User: An exposed loop tryptophan marks this site on the peptidase C51 domain of Sle1, an N-acetylmuramoyl-L-alanine amidase from Staphylococcus aureus.

The target is: ASATTTNRGYNTPVFSHQNLYTWGQCTYHVFNRRAEIGKGISTYWWNANNWDNAAAADGYTIDNRPTVGSIAQTDVGYYGHVMFVERVNNDGSILVSEMNYSAAPGILTYRTVPAYQVNNYRYIH

The starting antibody Fv is: VH: EVQLVQSGAEVKKPGSSVKVSCKASGYNVHLLQAHWVRQAPGQGLEWIGEIQTKNGKTKYNQKFKDRATLTVDKSTSTAYMELSSLRSEDTAVYYCARYVSYRGKPPFIVWGQGTLVTVSS VL: DIQMTQSPSSVSASVGDRVTITCKASQSVGDKLAWYQQKPGKSPKLLIYKPYGLASGVPSRFSDSGSGTDFTLTISSLQPEDFATYFCQQHYEGYWTFGGGTKVEIK

Folding the sequences together gives this model.
Amino acid sequence: ASATTTNRGYNTPVFSHQNLYTWGQCTYHVFNRRAEIGKGISTYWWNANNWDNAAAADGYTIDNRPTVGSIAQTDVGYYGHVMFVERVNNDGSILVSEMNYSAAPGILTYRTVPAYQVNNYRYIH
Amino acid sequence: EVQLVQSGAEVKKPGSSVKVSCKASGYNVHLLQAHWVRQAPGQGLEWIGEIQTKNGKTKYNQKFKDRATLTVDKSTSTAYMELSSLRSEDTAVYYCARYVSYRGKPPFIVWGQGTLVTVSS
Amino acid sequence: DIQMTQSPSSVSASVGDRVTITCKASQSVGDKLAWYQQKPGKSPKLLIYKPYGLASGVPSRFSDSGSGTDFTLTISSLQPEDFATYFCQQHYEGYWTFGGGTKVEIK
Repeated sequence: ASATTTNRGYNTPVFSHQNLYTWGQCTYHVFNRRAEIGKGISTYWWNANNWDNAAAADGYTIDNRPTVGSIAQTDVGYYGHVMFVERVNNDGSILVSEMNYSAAPGILTYRTVPAYQVNNYRYIH
Repeated sequence: EVQLVQSGAEVKKPGSSVKVSCKASGYNVHLLQAHWVRQAPGQGLEWIGEIQTKNGKTKYNQKFKDRATLTVDKSTSTAYMELSSLRSEDTAVYYCARYVSYRGKPPFIVWGQGTLVTVSS
Repeated sequence: DIQMTQSPSSVSASVGDRVTITCKASQSVGDKLAWYQQKPGKSPKLLIYKPYGLASGVPSRFSDSGSGTDFTLTISSLQPEDFATYFCQQHYEGYWTFGGGTKVEIK
């Protein structure tokens, strides 16, 4: 079983917005997943490559350390990419859920990010 | 509020290039993408391209991809559009439009005042 | 390339009239549509930016409807300052295309 990491000590503002992200995109999925765990985020953060800046402006804690329920964010690609951290493994790898990465928009997929790549992402708590 | 101020009107000869600037002023905002649009006299609006402020990546209307170059200077909050190999049909008003993000508000689009570029011999 | 077909090309109306402008996309743009007002010699002014809605400072007499391929801008009670040309614009996936415009002129 994987370890669950709490986000105690993080600034985690909570929003109750309707999801205005484009259906089937990575942002759409992560918005819904955060709402499902009671940590709803703003619907106004625009493209994924803006989410770190927009979250910081809204008062979120952002660092390079994954926690369960955090958002893994990268600027790689034209618009960037975001993923939801489902699990943090004992070997330092993480399980993420995402849309519009390896499958068509709207198709949810899971993948393991190996430990050596985990610090290449920023994590919005 | 945010204001976009573009460089002044230009008169150019065919075959030359023009570089139009678009400087943002205003505080407490994030400037996102910059878009460039032109409008020939009496005509509609024609999109030229988009530049991402964060990483400098661009998309172009296929019509312009071989002649247009979009750049940004983050230190001065200025976006640039350069159009080369000018011809008379490039005579138009050139607009910049930028997505802007405020804390706690929907992103929106702000337009510059436009720059008239006249290409004549 | 997503083409935007706007109708009518012009409309004659009086102050107080309800004006409806339509815009049709050649393929679905979801809810990624904007409406602009442009007066002669001026830059376009954003009226509505879907999915977020009415732009700041724009009067509530402007409203929109539609998604996918068919969109409508409505001016519920035309005012003297509303005589202008109106454009729709799709912004699906970062590529922009504009409708041909609708000139709203005094009857």

How do they meet?

Advisor: All structures and binding effects here come from computation, not measurement. With each chain numbered sequentially, that tryptophan is target Trp46, and both heavy and light chains touch it. Heavy CDR3 covers target Tyr44, while heavy CDR2 meets target Tyr78, Tyr79, Asp52 and Asp75.

User: What happens with phenylalanine in place of heavy Lys57?

Advisor: It ranks far lower than the starting design, which remains the incumbent. The CDR2 lysine rests against target Tyr78. With phenylalanine, the complex cannot be modelled reliably, so no new contacts explain the drop.

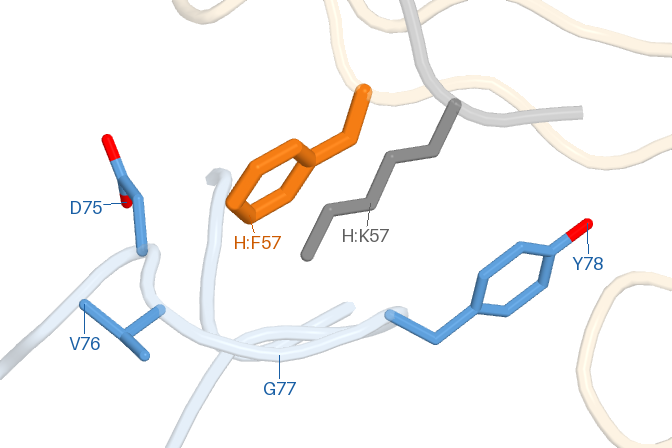
Phenylalanine (orange) in place of heavy Lys57 (gray), with target Asp75 to Tyr78 in blue. In every panel, a dashed line is a polar contact in that particular model; the text goes by what most predictions agree on, which may be fewer bonds.

User: And histidine in place of heavy Lys54?

Advisor: That comes out behind in the prediction. Histidine hydrogen-bonds to target Asn49 and the Asp75 backbone, but lacks the CDR2 lysine's salt bridges to Asp52 and Asp75. Heavy Lys59 and Arg103 also lose hydrogen bonds, so the cost may extend beyond charge.

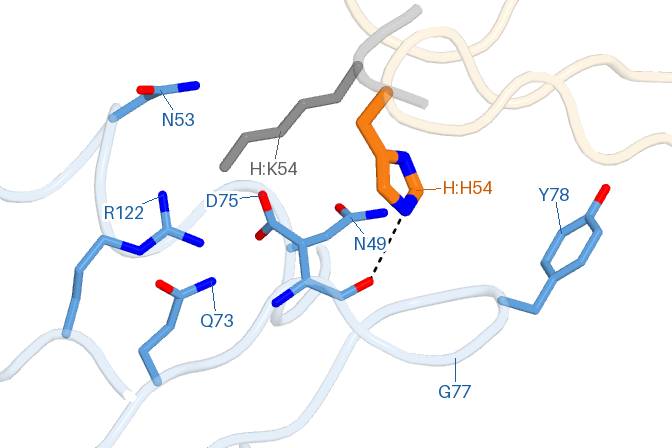
Histidine in place of heavy Lys54, near target Asn49, Asp75 and Arg122.

User: Arginine in place of heavy Glu50?

Advisor: This is predicted to be severely damaging. The CDR2 glutamate touches target Tyr78 and hydrogen-bonds to it. A longer, oppositely charged side chain may not fit there, though the variant yields no trustworthy structure.

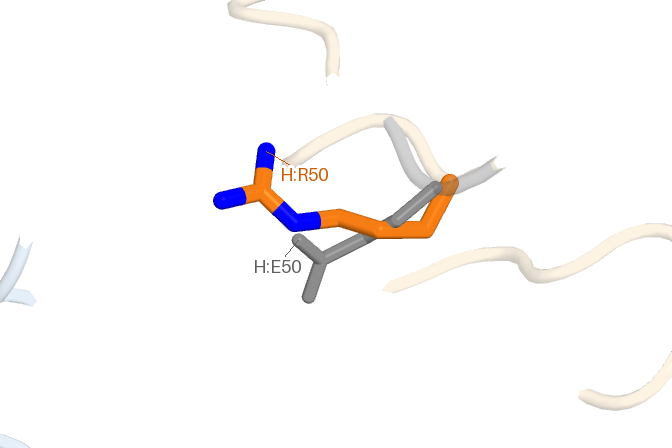
Arginine in place of heavy Glu50, with the old binder laid onto the new pose.

User: What about valine in place of heavy Pro106, with histidine in place of light Gly94?

Advisor: The pair is far inferior by the score. In their respective CDR3 loops, the proline lies against target Tyr44 and the glycine grazes Tyr79. Both may help shape their loops, but the new binding geometry is uncertain, and neither substitution can be blamed alone.

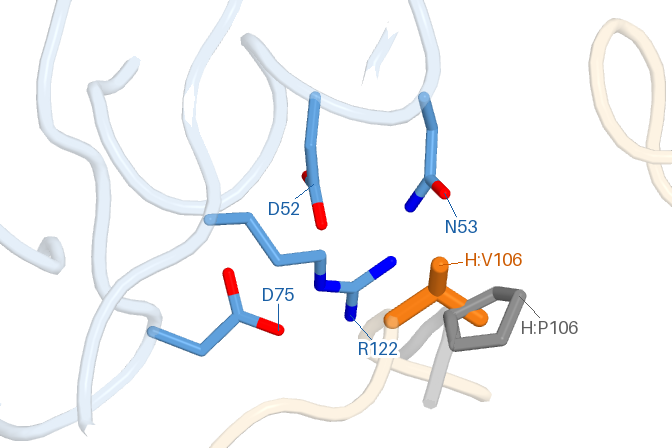
Valine in place of heavy Pro106, with the old binder overlaid on the new pose near target Asp52, Asn53, Asp75 and Arg122.

User: Isoleucine in place of heavy Lys59?

Advisor: It probably ranks lower, and the incumbent stays. This CDR2 lysine hydrogen-bonds to target Tyr79 and, through its own backbone, to Tyr78. Isoleucine still touches Tyr78 but makes neither bond, and new bonds elsewhere apparently fail to compensate.

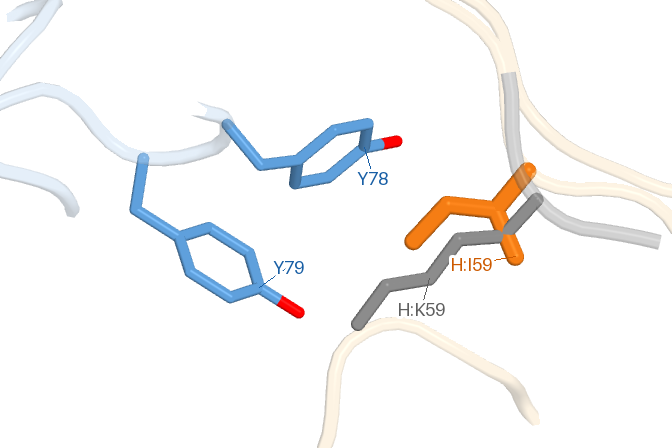
Isoleucine in place of heavy Lys59, beside target Tyr78 and Tyr79.

User: Glutamate in place of heavy Gln33?

Advisor: The substitution is predicted to be advantageous and is carried forward. Like glutamine, this CDR1 glutamate touches and hydrogen-bonds to target Trp46, but it adds a bond to Asn47 and contact with Tyr79. Its carboxylate offers another acceptor at nearly the same size, which plausibly suits these donors.

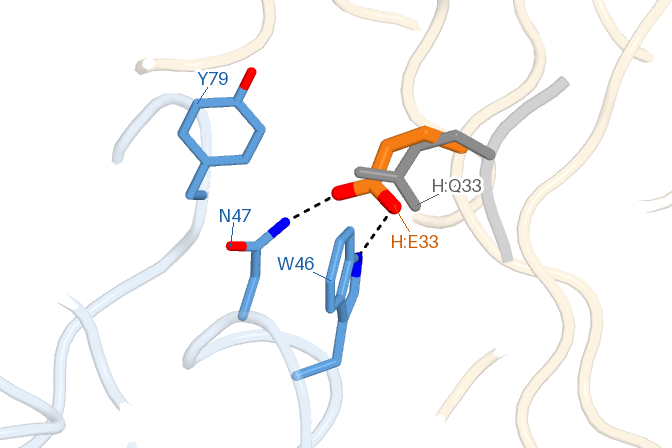
Glutamate in place of heavy Gln33, with target Trp46, Asn47 and Tyr79.

User: How does tryptophan in place of light His91 fare?

Advisor: It ranks higher, giving a new incumbent. The CDR3 histidine has no stable contact with the target, whereas tryptophan reaches Trp46. The larger ring likely buries more of that nonpolar surface, outweighing packing lost at target Thr22 and Tyr79.

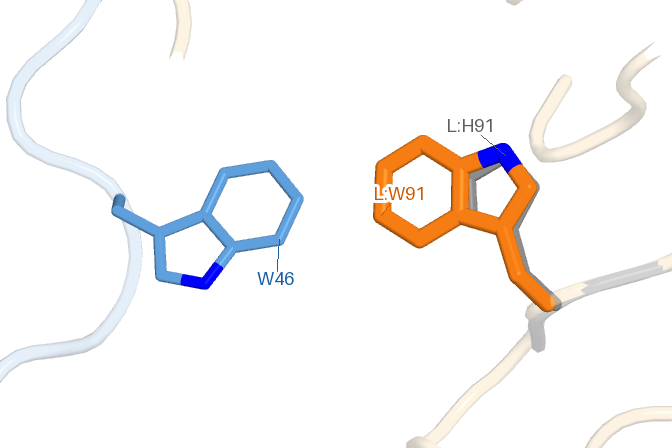
Tryptophan in place of light His91, beside target Trp46.

User: Tryptophan in place of heavy Asn55, plus valine in place of light Tyr52?

Advisor: Together they come out behind in the prediction. In heavy CDR2, tryptophan trades a hydrogen bond to the target Tyr78 backbone for bonding and packing with Asp75. In light CDR2, valine only brushes target Leu20, where tyrosine covers Leu20 and Tyr44. That lost coverage may matter, but the trial cannot separate the two effects.

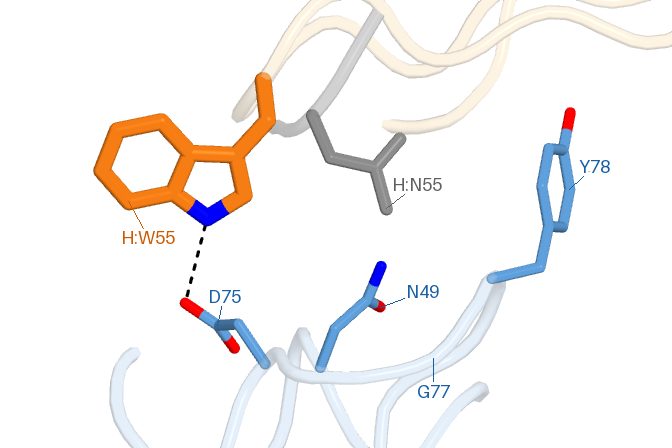
Tryptophan in place of heavy Asn55, near target Asp75 and Tyr78.

User: Isoleucine in place of heavy His30, plus leucine in place of heavy Tyr99?

Advisor: This pair is superior by the score, and both are kept. The CDR1 isoleucine retains contact with target Asn53, and the CDR3 leucine with Trp46. The heavy Gly104 backbone gains a hydrogen bond to target Asp58, while other bonds disappear. Aliphatic side chains may fit more comfortably, but the contacts give no clear explanation, and neither substitution earns sole credit.

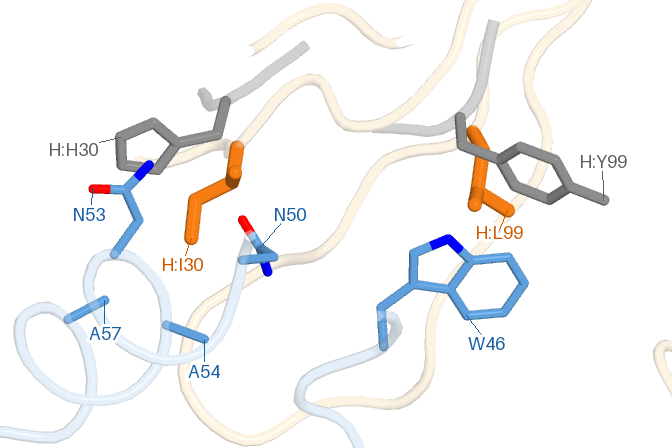
Isoleucine in place of heavy His30 and leucine in place of heavy Tyr99, with target Trp46 and Asn53.

User: Leucine in place of heavy Ser101?

Advisor: It comes out slightly ahead in the prediction and joins the incumbent. The CDR3 serine scarcely reaches target Asn50, while leucine settles against Tyr44, presumably adding a little hydrophobic burial.

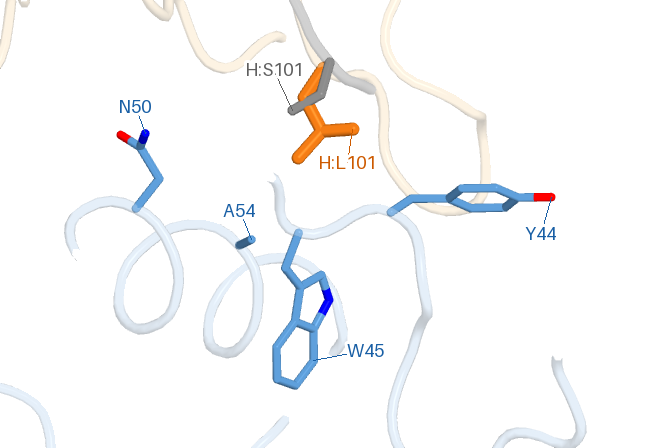
Leucine in place of heavy Ser101, near target Tyr44, Trp45 and Asn50.

User: Glutamine in place of heavy Lys57?

Advisor: This is predicted to be tolerated, ranking about level, so lysine stays. Both side chains lie along target Tyr78. Given the earlier phenylalanine result, a slim, flexible shape may matter more here than charge.

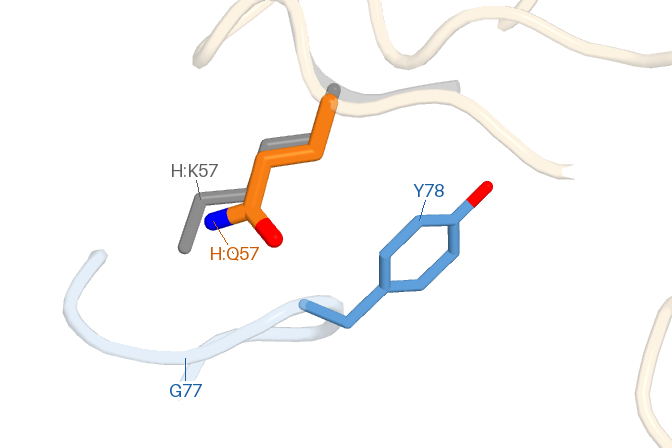
Glutamine in place of heavy Lys57, beside target Gly77 and Tyr78.

User: What does histidine in place of heavy Lys54 do in this incumbent?

Advisor: The ranking is essentially unchanged, and lysine is retained. Histidine again gives up the salt bridges while bonding to target Asn49. This time heavy Lys59 and Arg103 keep their hydrogen bonds, which suggests that the cost depends on the surrounding interface.

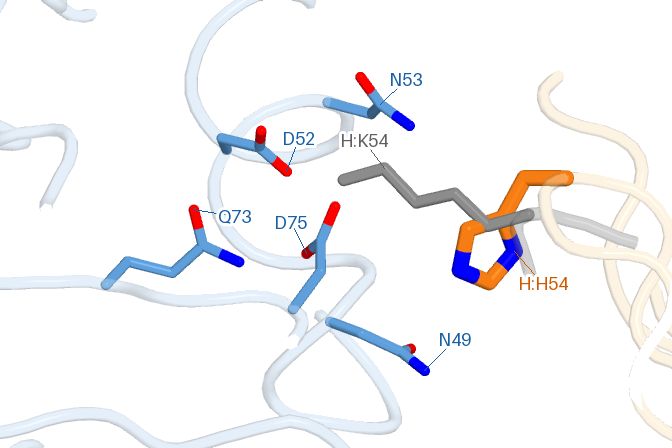
Histidine in place of heavy Lys54, with target Asn49, Asp52 and Asp75.

User: Tyrosine in place of heavy Lys59?

Advisor: By the score, it is inferior. Like isoleucine, tyrosine touches target Tyr78 but loses the hydrogen bonds to Tyr78 and Tyr79. Packing alone seems insufficient at this position.

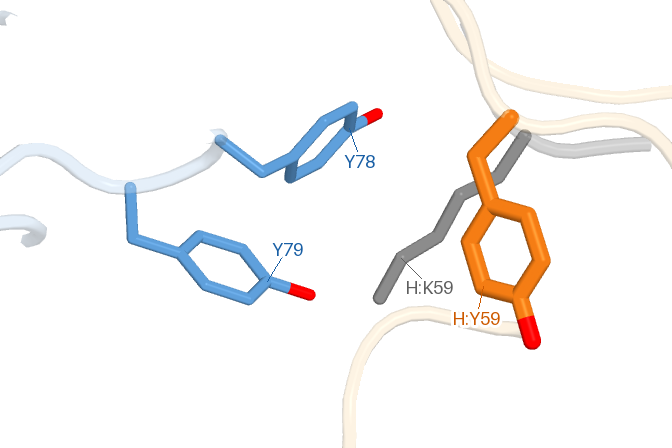
Tyrosine in place of heavy Lys59, beside target Tyr78 and Tyr79.

User: Proline in place of heavy Leu32, with asparagine in place of heavy Gln52?

Advisor: They rank slightly lower and are not kept. The CDR1 proline preserves leucine's contacts with target Trp46 and Asn50. The shorter CDR2 asparagine loses glutamine's bond to target Asn49 and hardly meets Tyr78. Reduced reach could explain the result, though proline may contribute.

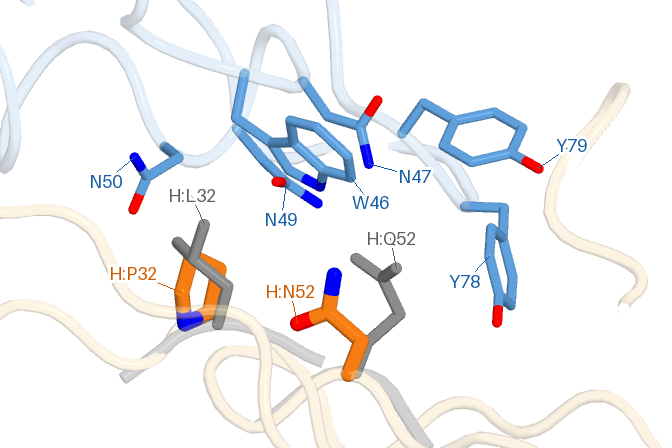
Proline in place of heavy Leu32 and asparagine in place of heavy Gln52, near target Trp46, Asn49 and Tyr78.

User: Which design leads overall, and what does this target want?

Advisor: The leader ranks far higher than the start, carrying heavy Ile30, Glu33, Leu99 and Leu101, and light Trp91.

Its sequence is: VH: EVQLVQSGAEVKKPGSSVKVSCKASGYNVILLEAHWVRQAPGQGLEWIGEIQTKNGKTKYNQKFKDRATLTVDKSTSTAYMELSSLRSEDTAVYYCARLVLYRGKPPFIVWGQGTLVTVSS VL: DIQMTQSPSSVSASVGDRVTITCKASQSVGDKLAWYQQKPGKSPKLLIYKPYGLASGVPSRFSDSGSGTDFTLTISSLQPEDFATYFCQQWYEGYWTFGGGTKVEIK

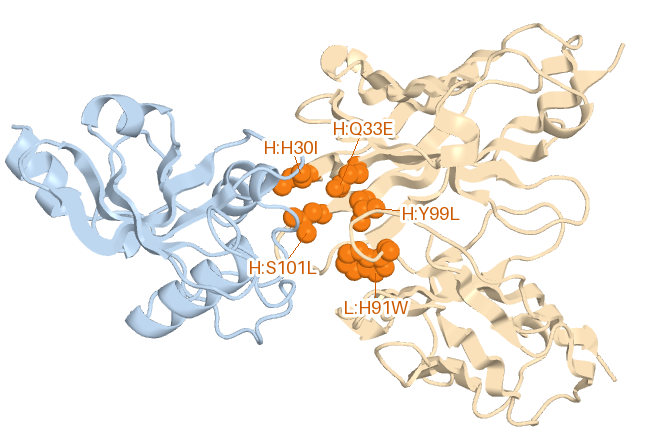
The final complex, with the target pale blue, the binder pale orange and side chains that differ from the start as orange spheres.

The predictions favor nonpolar cover for target Trp46 and Tyr44, supplied by aromatic light Tyr49, Tyr52 and Trp91 and by heavy Leu32, Leu99, Leu101, Pro106 and Pro107. They also favor well-placed polar partners: heavy Glu33 for target Trp46 and Asn47, heavy Glu50 and Lys59 for the target's Tyr78 and Tyr79 loop, and possibly heavy Gln52 for target Asn49. Heavy position 57 accepts lysine or glutamine, while the advantage of heavy Lys54 depends on context.

They disfavor phenylalanine at heavy 57, arginine at heavy 50, and tyrosine or probably isoleucine at heavy 59. Replacing heavy Pro106, light Gly94 or light Tyr52 also looks risky, although that evidence comes only from paired substitutions.